Target, a bacterial tRNA-specific adenosine deaminase: MDDAGFMRVALAEAAKAAASGEVPVGAVVVCGGKVFARGANRPIAASDPTAHAEIVALRRAARRRGNYRLPDCDLYVTVEPCAMCLGALVQTRIRRLVFGAPDPKAGAVSSTMRFPFERLNHRPEVLAGILAAESSALLRDFFRERRNS

Starting binder, a 70-residue minibinder: YEYEMAQAFAEYLTLYYEYRDSLTPDDIAEILRVLDRVIRLYGEYDDDPSAAEYVRAFKYLRRLVRRAAA

Here is the predicted structure of the unmutated complex.
């Protein structure tokens, strides 16, 4: 499965979040070329402001591994991560961050700030824009649906 | 059966979001027929939280597809 394939799995997680009334962000941790953990955005359902898709997926992966370090894994997320999630990613030593749509309001890779990976003890490889149009369309549909329901 | 639900959901979500500019009215009708069948099939398992989650997801996708067809 290629990067687009793993991002499709993340996009499915995002759509599940949307179906439950959550802003549609989805994430997948991939280790050894296989989906290792999935996460969907759920701060409302969990009453937890940190329950972003990335955090959910990383926690599940770490629990499954029995170790919070995931240096052989890639994180796929449908929307540009915020600063909180990038900080969490650094703690896990994730090898690669792959994301879809930019987030002008909260994205911390290059939208609201340029996250200072070089000043920290880990720098992932970063790839942006994978299925970005699809991720953006899902977000637009979610907010349109809420206006009309 | 969670694997089958996850695969089916990802397939129809991909079809809708990646190919929607090239879907014909006949394609949309077929997507809606399949979504109706899958919702019915997995709705039988609504005491399983994983199945219920996917049934909600399929219903959400069906609503989006119906709206796009209107």
């Amino acid at each position: 499965m290629d990067d687009a394939g793993f991002m499709r799995v993340a996009l499915a997680e995002a759509a599940k979040a949307a179906a439950s009334g959550e802003v549609p962000v989805g994430a997948v941790v991939v280790c050894g070329g296989k989906v290792f953990a999935r996460g969907a955005n759920r701060p409302i359902a969990a009453s937890d402001p940190t329950a972003h898709a990335e955090i959910v997926a990383l926690r599940r992966a770490a629990r499954r591994r029995g170790n919070y370090r995931l240096p052989d894994c890639d994180l796929y997320v449908t929307v540009e991560p915020c600063a909180m999630c990038l900080g969490a990613l650094v703690q896990t030593r994730i090898r690669r961050l792959v994301f879809g749509a930019p987030d002008p309001k909260a994205g911390a890779v290059s939208s609201t700030m340029r996250f200072p990976f070089e000043r920290l003890n880990h720098r992932p490889e970063v790839l942006a824009g994978i299925l970005a149009a699809e991720s953006s369309a899902l977000l637009r549909d979610f907010f349109r649906e809420r206006r009309n329901s | 059966y969670e694997y089958e639900m996850a695969q089916a959901f990802a397939e129809y979500l991909t079809l809708y979001y990646e190919y929607r500019d090239s879907l014909t009215p006949d394609d949309i009708a077929e997507i809606l027929r399949v979504l109706d069948r899958v919702i019915r099939l997995y709705g039988e398992y609504d005491d399983d939280p994983s199945a219920a989650e996917y049934v909600r997801a399929f219903k959400y996708l069906r609503r989006l597809v119906r709206r796009a067809a209107a």

The site lies mainly on two target helices, one spanning R8 to S20 and the other E134 to N148. The binder meets them with its first and third helices. On helix 1, F9 and L13 cover the target's A12 and A15, Y17 lies along its E134 to D141, and E18 and R20 form salt bridges with its R8 and D141. From helix 3, E53 and Y54 engage the target's K16, Y60 rests on its A18 and A19, and R63, L64 and R67 gather around its E145.

None of these binders has been made or assayed, so all structures and binding effects are predictions. Each mutant is compared with the parent, the best design up to that point.

Consider Y60F/L64V. Predicted affinity is neither raised nor lowered relative to the parent. Without the hydroxyl, F60 keeps the target's A18 and A19 and adds its hydrophobic L138 and F142. The shorter V64 still touches the target's D141 but not E145, which also loses its salt bridge to the binder's R63. Gains and losses may cancel, and the parent stays.

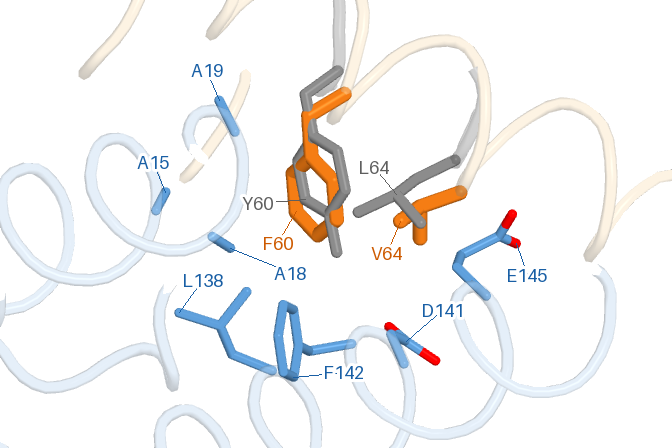
Y60F/L64V near the target's A18, A19, L138, D141, F142 and E145, with old side chains gray, new ones orange and target residues blue. Each close-up shows one of several predicted models, with close polar atoms joined by dashes; the text goes by what most predictions agree on, which may be fewer bonds.

Applied to this binder, T14A/Y60F is predicted to be neutral for binding. Position 14 on helix 1 only grazes the target's R8, as either threonine or alanine. F60 again adds the target's L138, but the pair brings no net gain and is not kept.

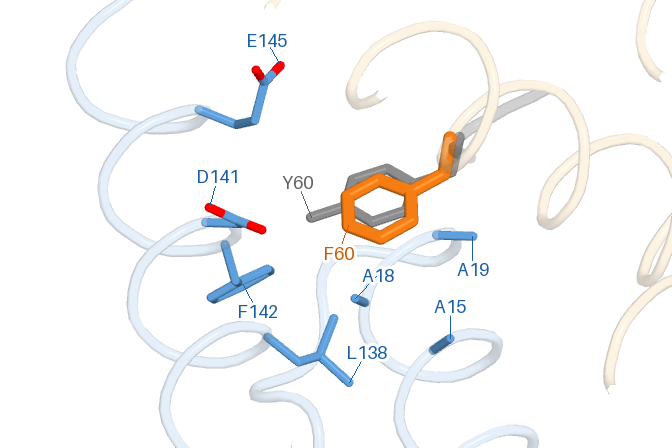
Y60F beside the target's A18, A19 and L138.

For L23M, the computed verdict is strongly detrimental. Neither side chain at this loop position makes lasting contact with the target, yet the binder's E18 slips off the target's E134, and its L64 off E145. The contacts do not explain so large a drop, though the leucine may help set the binder's own helices in place.

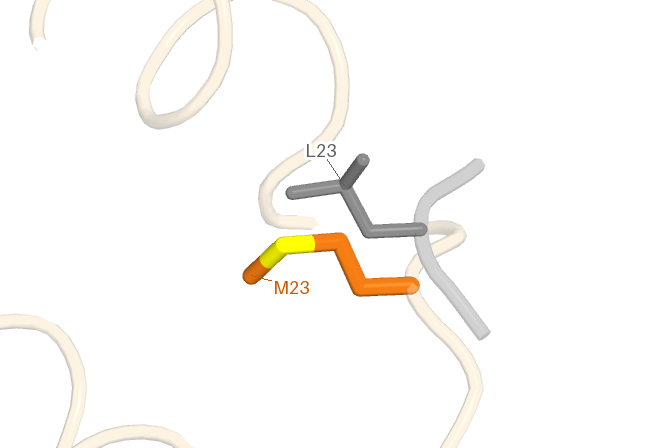
L23M, with no target residue close enough to be drawn.

The predicted affinity of F9M/E11R/T14S/Y16F trails that of the parent. All four edits lie on helix 1. M9 keeps the target's A12 but loses A15, and the neighboring L13 loses A12. S14 gains a hydrogen bond to the target's R8, while positions 11 and 16 still make little or no contact. Thinner cover over the alanines is a plausible cause, since their small side chains leave room for a broad ring, but no edit is isolated.

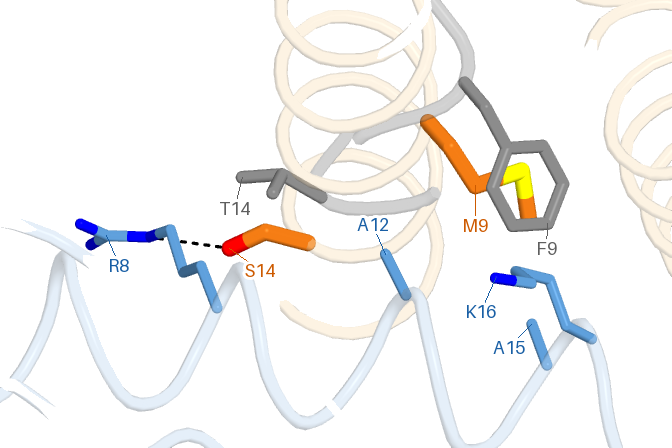
F9M and T14S against the target's R8, A12, A15 and K16.

Consider A10V/R20K. Modelled affinity is raised, and this mutant becomes the parent. A10 only brushed the target's A12, whereas the larger V10 packs against its R8, whose long stem offers nonpolar surface. The binder's E18 also gains the target's L131. K20 lets go of the target, giving up the salt bridge with D141 but also ending a close approach to the positive R140. Either edit could account for the gain.

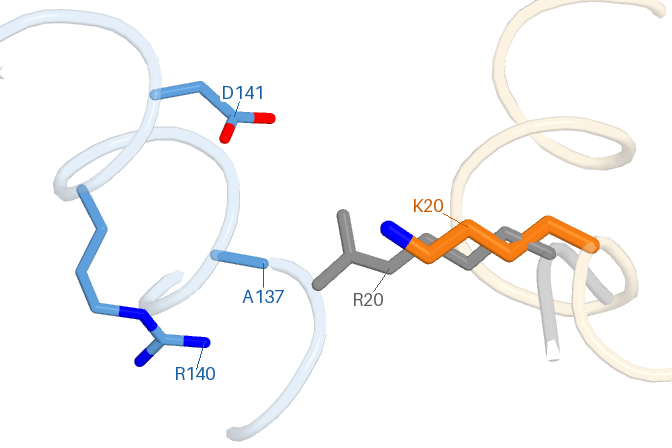
R20K near the target's A137, R140 and D141.

Applied to the new parent, T14R/Y16F/I31F/E44D is predicted to be strongly detrimental. T14 now packs against the target's R8, and arginine there brings two positive charges together. The binder's E18 loses both its salt bridge with R8 and its contact with L131. F16 loses a faint touch on the target's D141, and positions 31 and 44 on helix 2 remain off the interface. Repulsion at R8 is the likeliest cause, though the other edits could contribute.

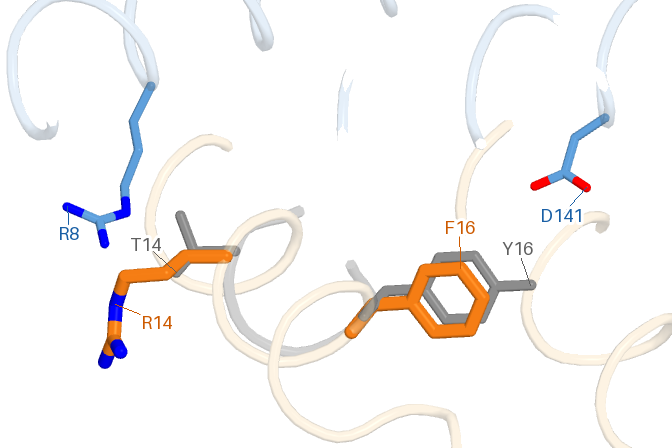
T14R and Y16F with the target's R8 and D141.

For A6N, the computed verdict is beneficial, and the edit is carried forward. Alanine at this helix 1 position made no stable contact, while asparagine lightly touches the target's V9, E13 and R38. Nearby, the binder's E2 gains a salt bridge with R38 and its F9 reaches the target's K16. A small polar side chain suits this charged edge, and the benefit may come from seating the start of the helix more closely.

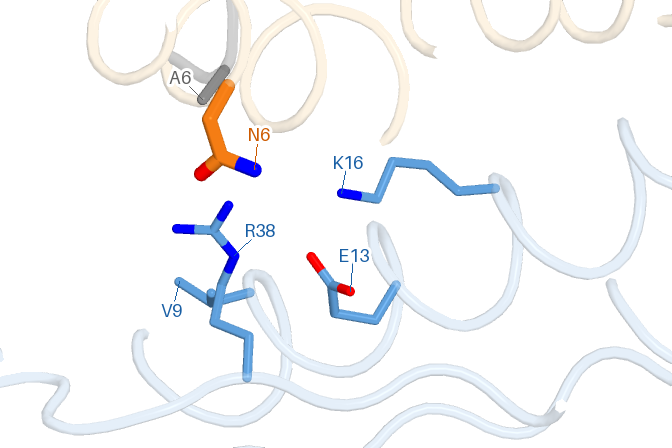
A6N near the target's V9, E13, K16 and R38.

The predicted affinity of E2F/Y54R falls far short of the parent's, and the mutant has no reliable bound position. In the parent, E2 pairs with the target's R38, and Y54 hydrogen-bonds to both its K16 and R38. The edits remove an acid and add a positive charge beside two basic residues, so either could be responsible.

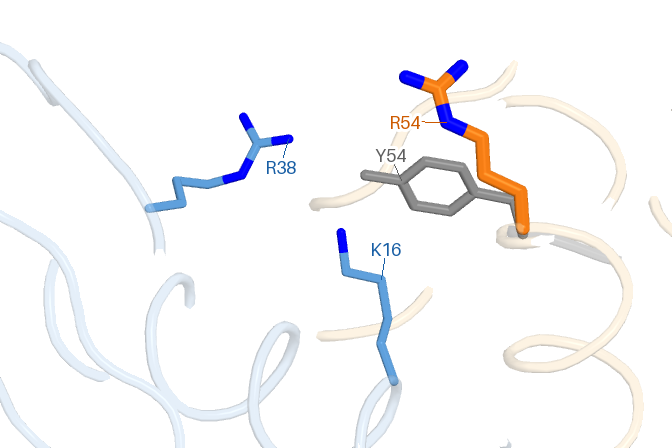
Y54R laid onto the parent's pose, with the target's K16 and R38.

Consider Y17D. Predicted affinity is sharply lowered, and the binding geometry becomes uncertain. Y17 packs against the target's E134, A137, L138 and D141, and hydrogen-bonds to D141. Aspartate is probably too short to cover that surface, and it would put a negative charge between two acids.

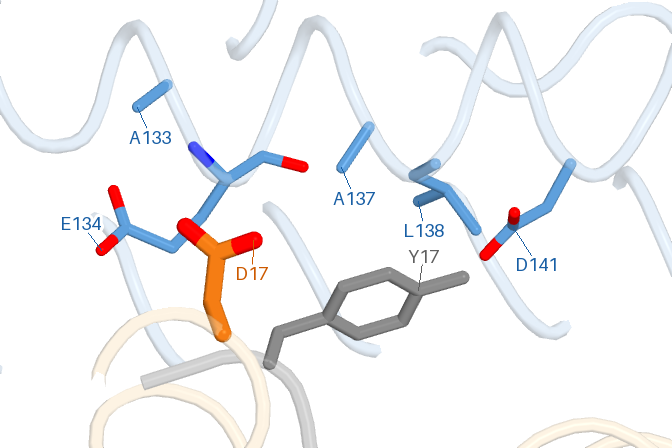
Y17D laid onto the parent's pose, with the target's E134, A137, L138 and D141.

Applied to the parent, E2P/Y16W/Y17S/A57I is predicted to be very damaging, leaving no dependable model of the complex. P2 cannot form the salt bridge with the target's R38, and S17 lacks the ring that covers its A137 and L138. W16 and I57 add bulk where the parent skims the target's D141 and packs on its K16, respectively. Losing Y17 may be enough, but the effects cannot be separated.

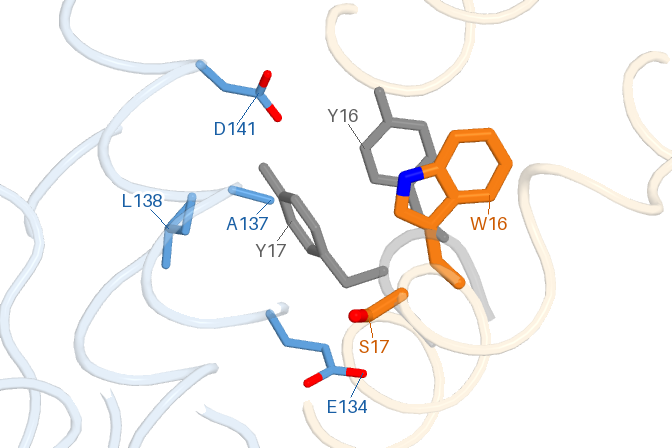
Y17S and Y16W laid onto the parent's pose, with the target's E134, A137, L138 and D141.

For N6R/Y17W, the computed verdict is strongly detrimental, with the binder's placement in doubt. R6 would bring a long, positive side chain near the target's R38. W17 remains aromatic but is wider and lacks the hydroxyl that bonds to the target's D141. A ring alone may not suffice here, although N6R clouds that reading.

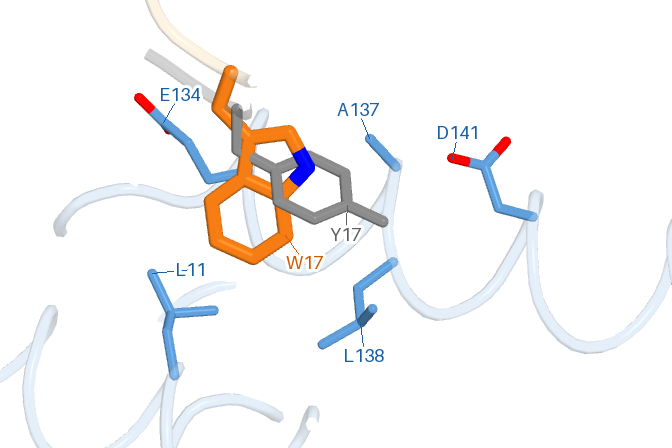
Y17W among the target's L11, E134, A137, L138 and D141.

The expected affinity of Y60D/R67H is far below the parent's, and no trustworthy pose emerges. D60 replaces the ring on the target's A18 and A19 with a charge that these nonpolar residues cannot offset. H67, shorter and mostly uncharged, is unlikely to keep the salt bridge with the target's E145, even if it eases repulsion from R144. Both edits may hurt.

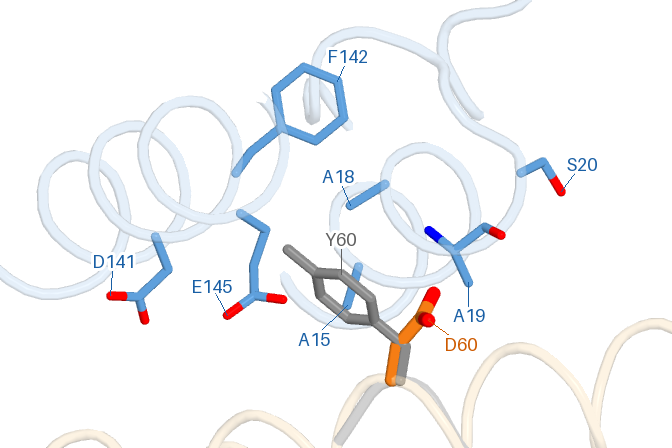
Y60D laid onto the parent's pose, near the target's A18, A19, D141 and E145.

Consider Y60F alone. Predicted affinity is essentially unchanged, so the parent stays. F60 holds the target's A18 and A19 and adds L138, as before. The hydroxyl appears dispensable, and the extra contact brings no clear gain by itself.

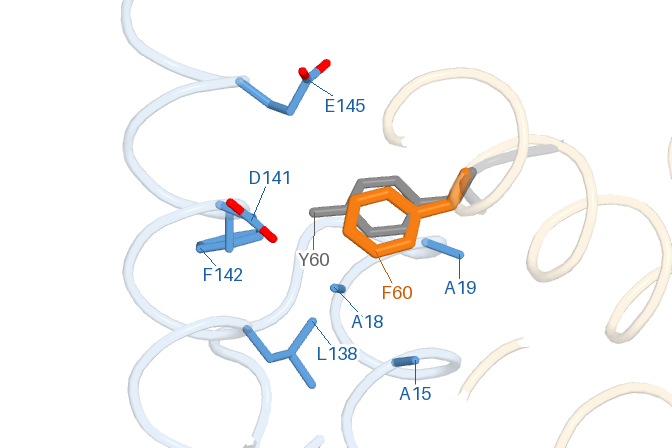
Y60F with the target's A15, A18, A19 and L138.

Applied to the parent, N6A/E53T is predicted to be highly detrimental, and the bound arrangement is no longer well defined. A6 gives up the light contacts near the target's R38, and T53 lacks the charge to pair with its K16. The previous parent also had A6 and differs from this mutant only at position 53, which points to the lost salt bridge as the larger problem.

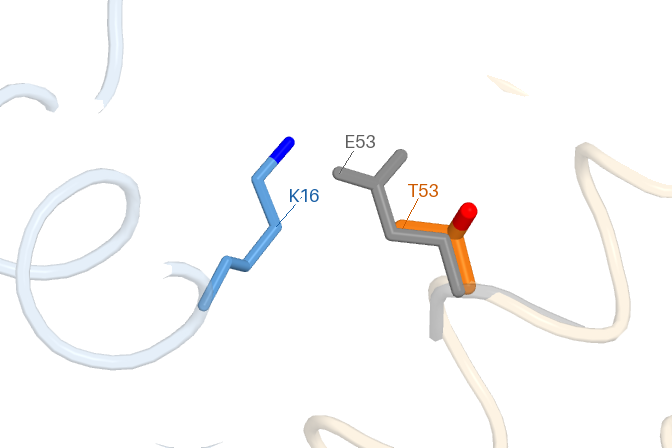
E53T laid onto the parent's pose, beside the target's K16.

For Y60Q, the computed verdict is strongly detrimental, again without a credible pose. Glutamine is uncharged, so position 60 evidently needs more than the absence of an acid. With tyrosine and phenylalanine both tolerated, the target's A18 and A19 seem to call for a broad nonpolar face, which a flexible amide cannot supply.

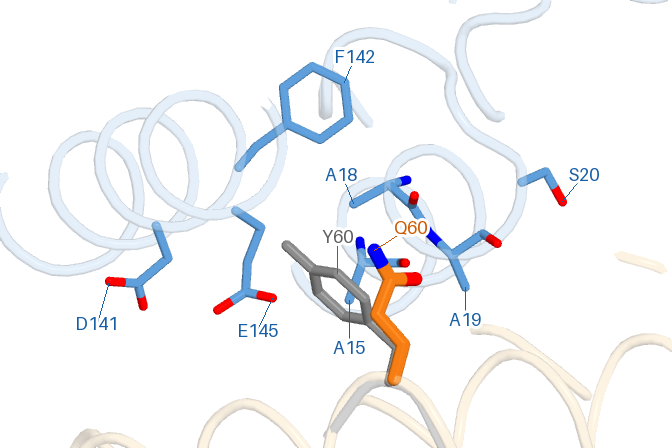
Y60Q laid onto the parent's pose, near the target's A15, A18 and A19.

The predicted affinity of Y17R trails the parent's by a wide margin, and the binder cannot be placed with any certainty. Arginine might seem a match for the target's E134 and D141, but it gives up the ring lying across A137 and L138. Since neither charge works here, the fit of tyrosine probably matters more than electrostatics.

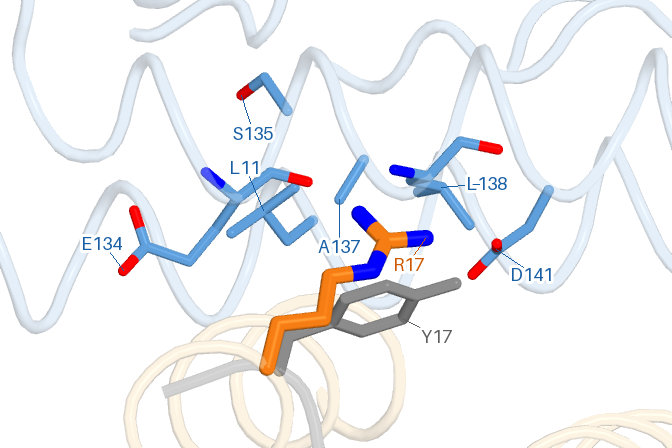
Y17R laid onto the parent's pose, with the target's E134, A137, L138 and D141.

Consider Y1M/E44Q/P49D/Y60F. Predicted affinity is raised, and all four edits are kept. F60 once more adds the target's L138, while positions 1, 44 and 49 make no persistent target contact before or after. Y60F alone was neutral on this parent, so the gain needs at least one of the other edits, and the contacts do not say which or why.

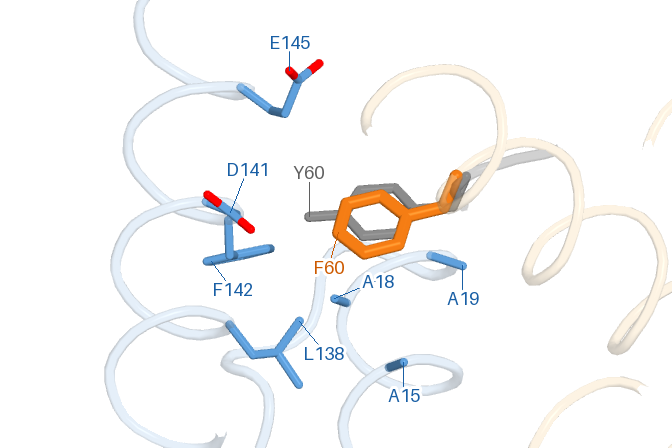
Y60F facing the target's A18, A19 and L138.

That mutant is the best design overall. It carries Y1M/A6N/A10V/R20K/E44Q/P49D/Y60F, has a confidently modelled interface, and is predicted to bind far better than the starting binder.

Final binder: MEYEMNQAFVEYLTLYYEYKDSLTPDDIAEILRVLDRVIRLYGQYDDDDSAAEYVRAFKFLRRLVRRAAA

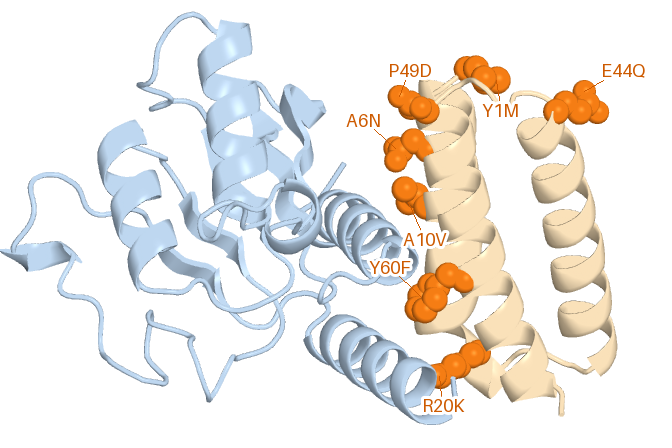
The final complex, with the target pale blue, the binder pale orange and side chains that differ from the start as orange spheres.

For this target, the predictions favor nonpolar cover over its alanine-rich surfaces, bordered by complementary charges. On the binder, they favor tyrosine at 17, lying across the target's A137 and L138 and bonding to D141, and phenylalanine or tyrosine at 60 over its A18 and A19. F9 and L13 cover the target's A12 and A15, and V10 packs against its R8. A small polar residue, asparagine, is favored at binder position 6.

Around that core, the best models pair the binder's E2, E18 and E53 with the target's R38, R8 and K16, respectively. The binder's Y54 also bonds to K16, and its R63 and R67 meet the target's E145. Not all of these pairs are tested individually, and the bridge from binder position 20 appears expendable.

The predictions disfavor replacing Y17, putting a charge or an amide at 60, and removing the acid at 53. Mutants that bring positive charge toward the target's R8, K16 or R38 also fare poorly, though always with other edits present. They favor keeping L23 as well, even though it makes no lasting contact with the target.